# Sequence edits in a nanobody against a Microbacteriaceae nucleotidyltransferase domain-containing protein

Target, a nucleotidyltransferase domain-containing protein: MAVGRYATSLDDVRARFVDHPDFAASTTRAAIWDDWTKATEVLRRVVPVASVWLGGSFTSTKVQAGDLDCLYWLDSADVASAQLSGDAANNILSVFANNLLKKPPFELNLDTFTASWRSIPEPHLGDALDWKYYRDRGHWDDWWQRRRTPLTEAGGTPARLDSLPRRGYLEVVIDGFAE

Starting nanobody binder, numbered sequentially: QVQLQESGGGLVMTGGSLRLSCAVSGRIDSDIYLAWFRQAPGKEREFVSGMRWSKDSTYSADSVKDRFTISRDKTKNTVYLQMNSLKPEDTAVYYCAAMNIFNMGSADTESNYDYWGQGTQVTVSS

Structure prediction before any mutation:
Amino acid sequence: MAVGRYATSLDDVRARFVDHPDFAASTTRAAIWDDWTKATEVLRRVVPVASVWLGGSFTSTKVQAGDLDCLYWLDSADVASAQLSGDAANNILSVFANNLLKKPPFELNLDTFTASWRSIPEPHLGDALDWKYYRDRGHWDDWWQRRRTPLTEAGGTPARLDSLPRRGYLEVVIDGFAE
Amino acid sequence: QVQLQESGGGLVMTGGSLRLSCAVSGRIDSDIYLAWFRQAPGKEREFVSGMRWSKDSTYSADSVKDRFTISRDKTKNTVYLQMNSLKPEDTAVYYCAAMNIFNMGSADTESNYDYWGQGTQVTVSS
Repeated sequence: MAVGRYATSLDDVRARFVDHPDFAASTTRAAIWDDWTKATEVLRRVVPVASVWLGGSFTSTKVQAGDLDCLYWLDSADVASAQLSGDAANNILSVFANNLLKKPPFELNLDTFTASWRSIPEPHLGDALDWKYYRDRGHWDDWWQRRRTPLTEAGGTPARLDSLPRRGYLEVVIDGFAE
Repeated sequence: QVQLQESGGGLVMTGGSLRLSCAVSGRIDSDIYLAWFRQAPGKEREFVSGMRWSKDSTYSADSVKDRFTISRDKTKNTVYLQMNSLKPEDTAVYYCAAMNIFNMGSADTESNYDYWGQGTQVTVSS
């Protein structure tokens, strides 16, 4: 997939990366997608999920995908409201933000991350939290476009090629942002 | 719904071994996490060991991880706790418990488990 962020739908993701004939021999992809769908629904019960960025081996040609990498974009106002609603919502937010779904008891083949979107109508007047948002957005866009070299996957020291934009990733609008 | 029934408890000498069984019935799917808890007299119920029904990996409390092993046999719908090198401090009522992993709770927290067996007594004598 060429460099860039590509808008798509959940149905198209499933059709292309799970149900497509290229993956008929896969023993991993259907379970990963079903687990992701269940996990995302749990998160949506406590906070709107505006959009997701999807990457990793799941969006590659690899028949046996190891995991699905998902960044959840959340409106900062919605996160604040969820955090005030109580411990249950905070625990769920923490599970996704700290990538705990791959650990016991879950042991899912999902790598999850969260990021907070902020309304900044006047970008040149941003405060420290606004600059954190810009930094986080740039970080994730850059990160999702990287492809690790075989040497670095084997534990070698990262090099320039590991940092080059060499692949694309997917965006799916889920709940959207409130206008 | 999941039903759980423990067996295999009893009296055993210090240094001995015992295997507990938990018969699992009802709706058993890939989302079920099974665990052993124990409660010594005058103490709170504590996590011992757990595993997903559908996975081979296991998780055990530090106090028992070198001596106790959880396993399961899908053909017999049974979860086991093999207890070796038993000590008097292992004396407790042992419970089998289950939860759905999509409740998003920690494995070691008893309030996250919706299904419990009746418990089986293990007594380790000196």

All structures and binding outcomes here are predicted, not measured.

## 1. Arg52Pro and Ile101Tyr

Binder Arg52, in CDR2, touches target Pro105 and hydrogen-bonds to the Phe106 backbone; binder Ile101, in CDR3, rests against Phe106. The mutant is predicted to bind far less tightly than the starting design. No reliable complex emerges. Proline cannot donate that hydrogen bond, and tyrosine may crowd the target.

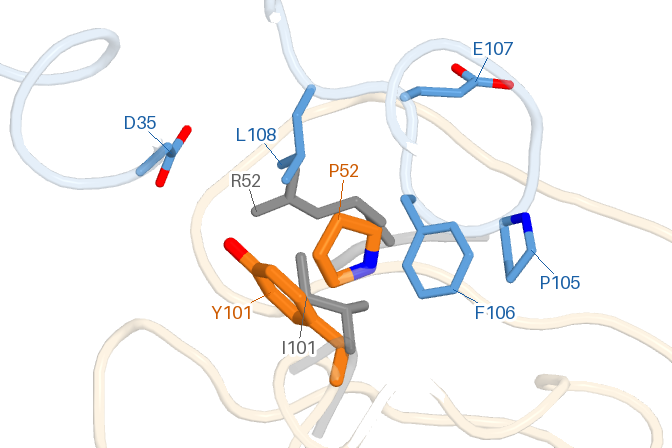
Arg52Pro and Ile101Tyr near target Pro105 and Phe106, with old side chains gray, new ones orange and target residues blue. These views use one predicted model apiece and draw its polar contacts as dashes; the description keeps to bonds found in a majority of the models.

## 2. Tyr33Phe and Ile101Thr

Binder Tyr33, in CDR1, lies against target Pro105, and Ile101 against target Phe106. With these edits, the binder is expected to bind much less avidly. Both contacts persist and binder Tyr59 gains others, so contacts alone do not explain the decline.

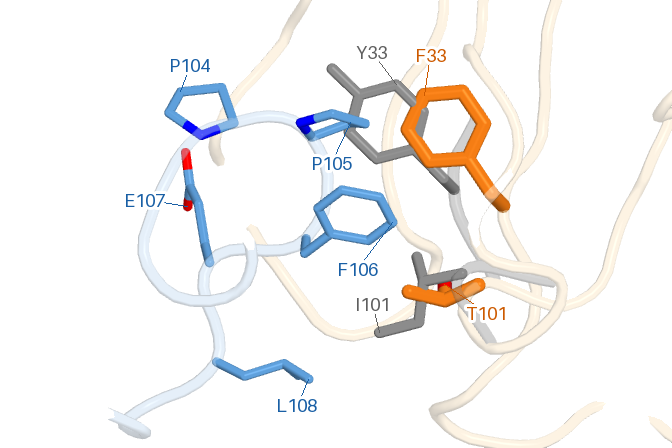
Tyr33Phe and Ile101Thr beside target Pro105 and Phe106.

## 3. Phe102His and Ala107Ser

In CDR3, binder Phe102 meets target Asp35, Lys38, Ala39 and Leu108, while Ala107 touches target Pro105. With both edits in place, the binder greatly underperforms the starting design in prediction. Its placement is uncertain. Both edits add polarity where nonpolar packing may be needed.

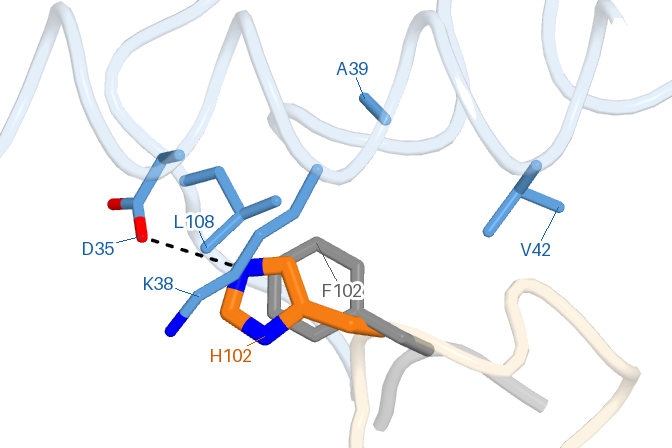
Phe102His among target Asp35, Lys38, Ala39 and Leu108.

## 4. Ser57Phe and Phe102Thr

Binder Ser57, in CDR2, hydrogen-bonds to target Glu107, and Phe102 sits between a target helix and Leu108. The modelled complex is far weaker than the starting one. No dependable arrangement is found, plausibly because both a hydrogen-bonding hydroxyl and a broad ring are removed.

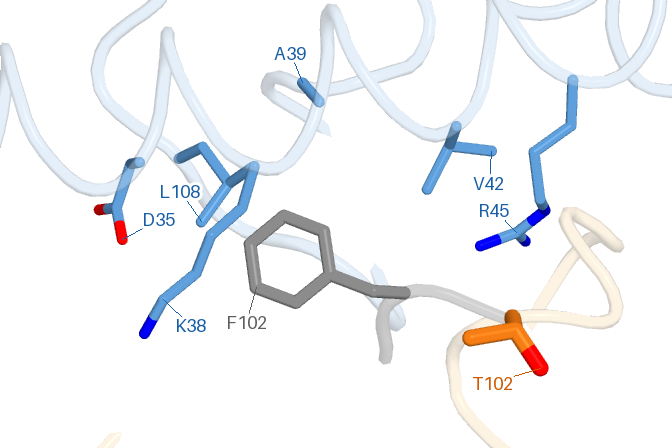
Phe102Thr near target Lys38, Ala39 and Leu108.

## 5. Ser106Trp and Asn112Asp

Neither Ser106 nor Asn112, in the binder's CDR3, touches the target consistently. With these edits, the binder is predicted to bind more avidly, and this mutant becomes the best design so far. Trp106 reaches target Val95 and Leu100, while Asp112 makes no lasting contact. Binder Lys55 and Ala107 gain target Glu107 and Pro104, respectively, and Met104 leaves target Ala39. Added hydrophobic burial may help, though neither edit is tested alone.

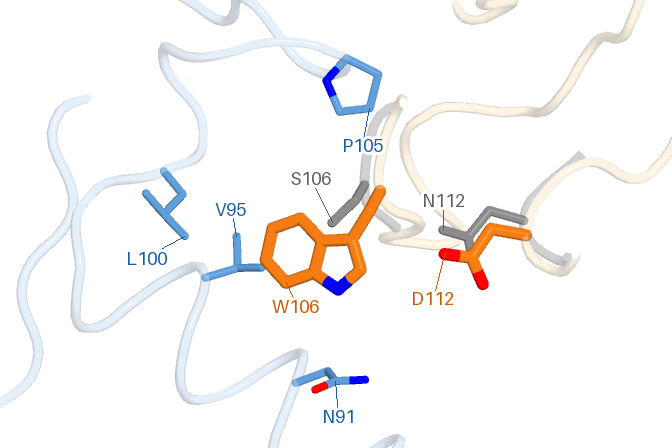
Ser106Trp and Asn112Asp, with target Val95 and Leu100.

## 6. Tyr33Leu and Ser57Glu

Binder Tyr33 contacts target Pro105, and Ser57 bonds to target Glu107. With the pair in place, the binder is computed to fall far below the best design so far. Leu33 still touches Pro105, but binder Met99 and Ile101 lose it. Glu57 replaces a hydrogen bond with a negative charge beside Glu107, probably causing repulsion.

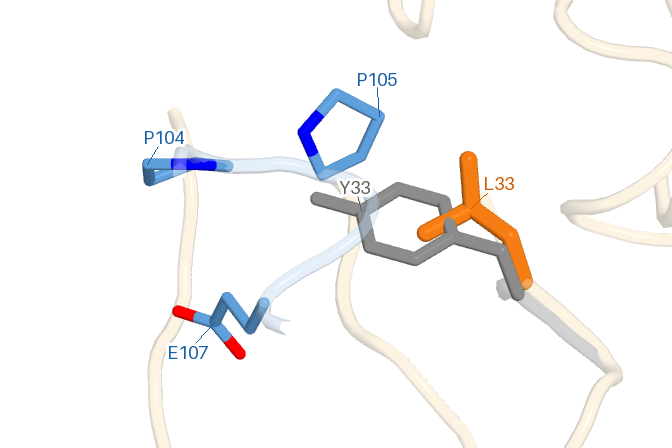
Tyr33Leu near target Pro104, Pro105 and Glu107.

## 7. Tyr33Leu and Ile101Met

Binder Tyr33 and Ile101 share target Pro105, with Ile101 also meeting Phe106. The mutant is predicted to bind far less tightly than the best design so far. Leu33 retains Pro105, but Met101 holds only Phe106, and binder Met99 also loses the proline. Hydrophobicity alone seems insufficient; shape probably matters too.

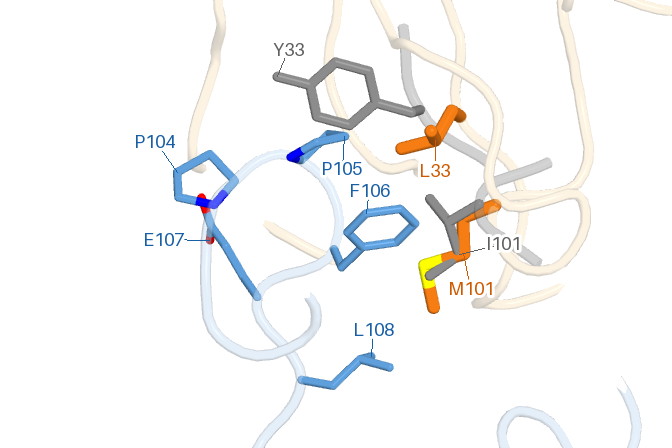
Tyr33Leu and Ile101Met beside target Pro105 and Phe106.

## 8. Tyr33Glu and Tyr59Trp

Binder Tyr33 and Tyr59, the latter in CDR2, rest against target Pro105 and Pro104, respectively. With these edits, much less avid binding is expected. The prediction settles on no trustworthy complex. Glutamate is a poor partner for a nonpolar proline ring, and tryptophan may be too bulky.

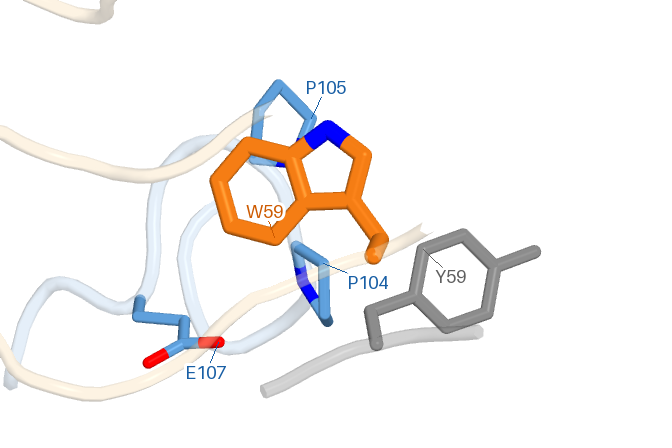
Tyr59Trp near target Pro104 and Pro105.

## 9. Phe102Tyr and Gly105Asp

Binder Phe102 now contacts target Lys38, Ala39, Val42 and Leu108; binder Gly105 grazes target Pro105 and Phe106. With both edits in place, the binder greatly underperforms the best design so far in the model. Tyr102 keeps its packing and hydrogen-bonds to target Asp35 and, through backbone, Arg45. However, binder Met104 loses target Val42 and Ile92, which Trp106 picks up. Asp105 lies loosely by target Ala88 and Asn91, suggesting a CDR3 shift that outweighs the new bonds.

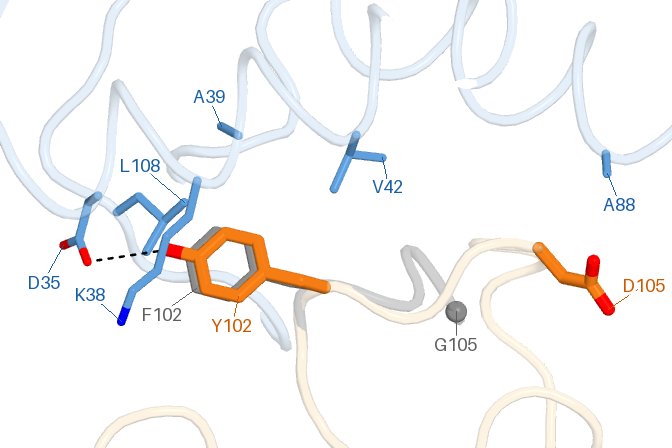
Phe102Tyr and Gly105Asp near target Asp35, Val42 and Ala88.

## 10. Ser57Arg and Phe102Leu

Binder Ser57 bonds to target Glu107, while Phe102 covers the patch around target Ala39. The computed complex is far weaker than that of the best design so far. The binder has no well-defined position. Arginine could complement Glu107 but may be too long, and leucine lacks phenylalanine's flat face.

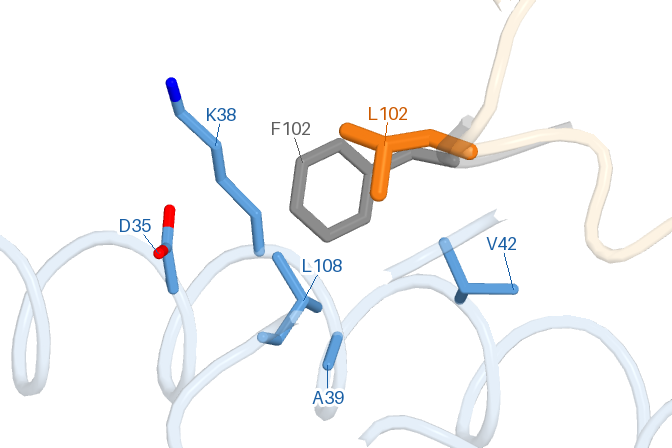
Phe102Leu near target Lys38, Ala39, Val42 and Leu108.

## 11. Met104Phe and Glu110Ala

In CDR3, binder Met104 occupies a pocket of target Val42, Ile92, Phe96, Leu101 and Phe106; Glu110 has no persistent partner. With these edits, the binder is predicted to bind more avidly, making this the best design so far. Phe104 keeps those contacts, adds target Val95 as binder Trp106 releases it, and forms a backbone hydrogen bond with target Asn91. The ring probably fills the pocket better, although Ala110 could contribute without touching the target.

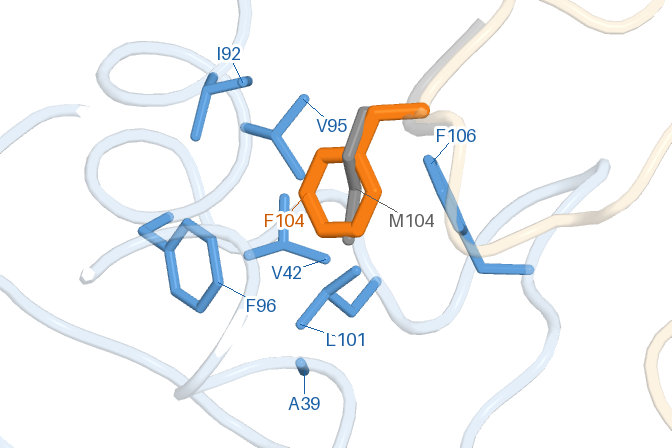
Met104Phe among target Val42, Ile92, Val95, Phe96, Leu101 and Phe106.

## 12. Arg52Lys and Trp106Ser

Binder Arg52 bonds to the target's Phe106 backbone; binder Trp106 now touches target Leu100 and hydrogen-bonds to Asn91. With both edits in place, the binder is predicted to outperform the best design so far, and replaces it. Lys52 preserves the backbone bond and also lies against target Phe106 and Glu107. The restored Ser106 only brushes target Pro105. The slimmer lysine may fit better, and tryptophan appears dispensable once Phe104 is present.

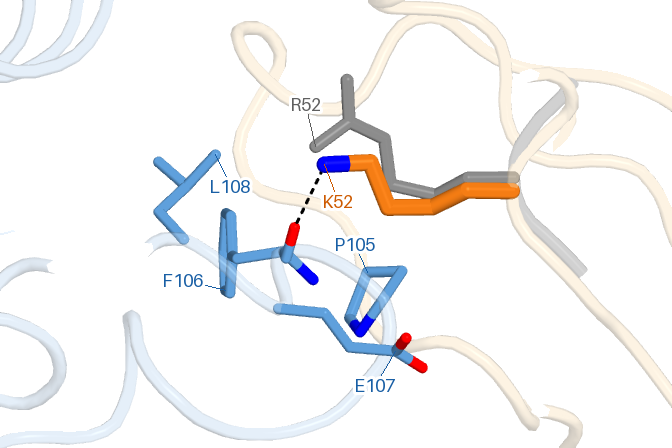
Arg52Lys beside target Phe106 and Glu107.

## 13. Lys55Thr and Phe104Pro

Binder Lys55, in CDR2, bonds to the target's Glu107 backbone, and Phe104 fills the hydrophobic pocket. The mutant is predicted to bind far less tightly than the best design so far. Pro104 loses target Asn91, Val95, Phe96 and Leu101, while Thr55 scarcely reaches Glu107, which binder Lys52 and Ser57 also release. Both anchoring sites probably suffer.

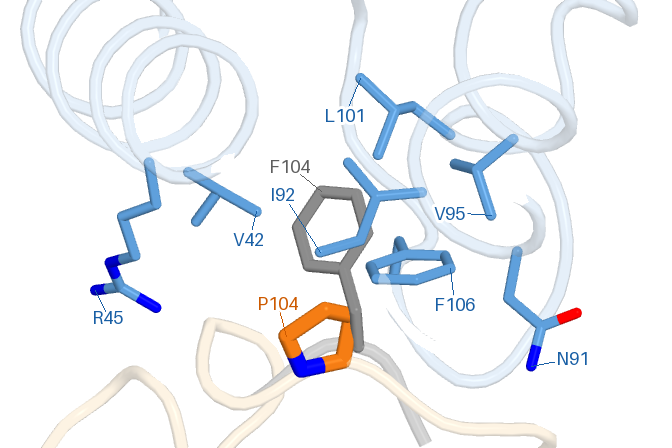
Phe104Pro near target Val42, Ile92 and Phe106.

## 14. Phe102Leu and Ser106Trp

Binder Phe102 touches target Lys38, Ala39 and Leu108, and Ser106 skims target Pro105. With these edits, the binder is expected to bind much less avidly. No credible complex results. Because Trp106 was tolerated earlier, loss of the Phe102 ring is the likelier cause.

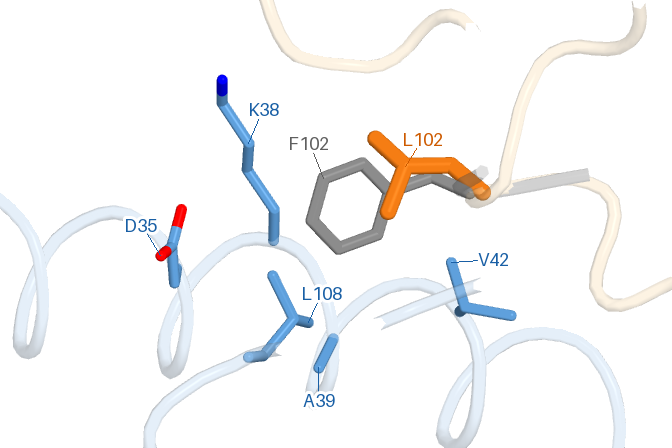
Phe102Leu beside target Lys38, Ala39 and Leu108.

## 15. Tyr33Met and Ile101Gln

Binder Tyr33 meets target Pro105, and Ile101 spans Pro105 and Phe106. With the pair in place, predicted binding falls far short of the best design so far. Met33 keeps its contact, but Gln101 only grazes target Phe106 and Leu108, and binder Met99 loses Pro105. A polar amide probably suits this nonpolar surface poorly.

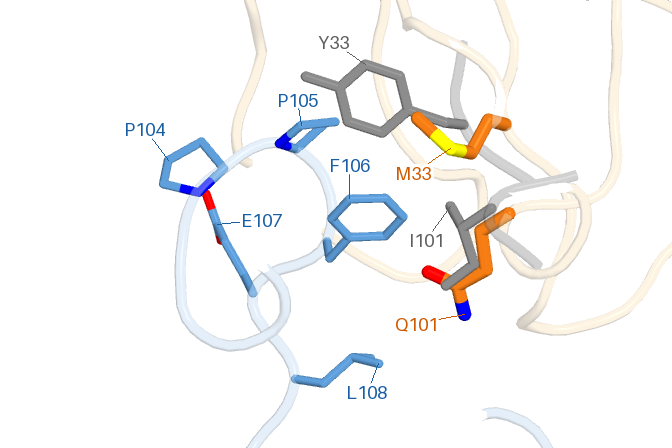
Tyr33Met and Ile101Gln near target Pro105, Phe106 and Leu108.

## 16. Phe104Leu and Ala107Ser

Binder Phe104 sits in the pocket, and Ala107 touches target Pro104 and Pro105. The modelled complex is far weaker than that of the best design so far. Leu104 keeps the Asn91 bond but misses target Val95, Phe96 and Leu101; Ser107 loses Pro104. Leucine seems to lack the reach of methionine or phenylalanine.

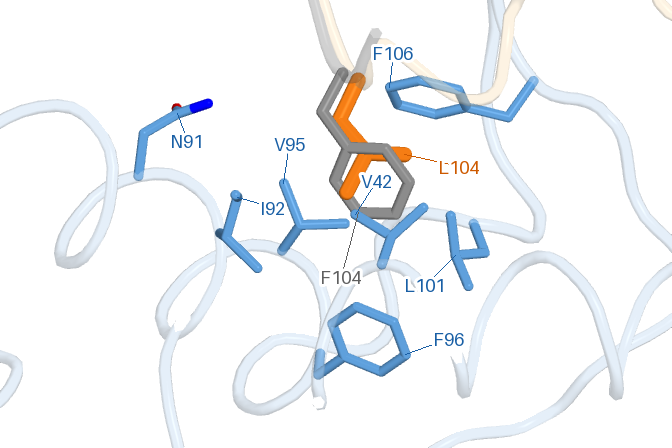
Phe104Leu among target Val42, Ile92, Val95, Phe96 and Leu101.

## What the predictions favor

Mutant 12 is the best overall, carrying Arg52Lys, Met104Phe, Glu110Ala and Asn112Asp. It has a confidently modelled interface and far better predicted binding than the starting design.

Final binder: QVQLQESGGGLVMTGGSLRLSCAVSGRIDSDIYLAWFRQAPGKEREFVSGMKWSKDSTYSADSVKDRFTISRDKTKNTVYLQMNSLKPEDTAVYYCAAMNIFNFGSADTASDYDYWGQGTQVTVSS

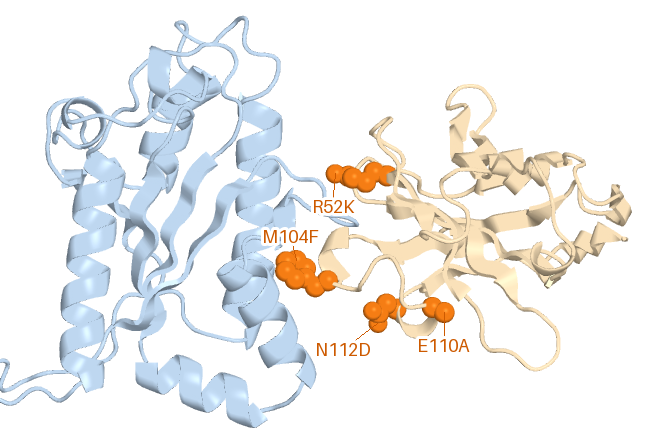
The final complex, with the target pale blue, the binder pale orange and side chains that differ from the start as orange spheres.

Because edits came in pairs, preferences at individual positions are inferred. The predictions favor phenylalanine at binder position 104, filling the pocket around target Ile92 and Phe96, and at 102, against target Lys38, Ala39 and Leu108. The target's Pro104–Phe106 stretch suits close nonpolar packing from binder Tyr33, Tyr59, Met99, Ile101 and Ala107. Beside it, binder Lys52 and Lys55 bond to the target backbone and the small Ser57 to the Glu107 side chain. Binder Asp31, never edited, keeps a salt bridge with target Lys38 despite the nearby Asp35.

The predictions disfavor shorter side chains at binder position 104, bulk or negative charge at 57, and the tested replacements for Tyr33, Ile101 and Phe102, even conservative ones.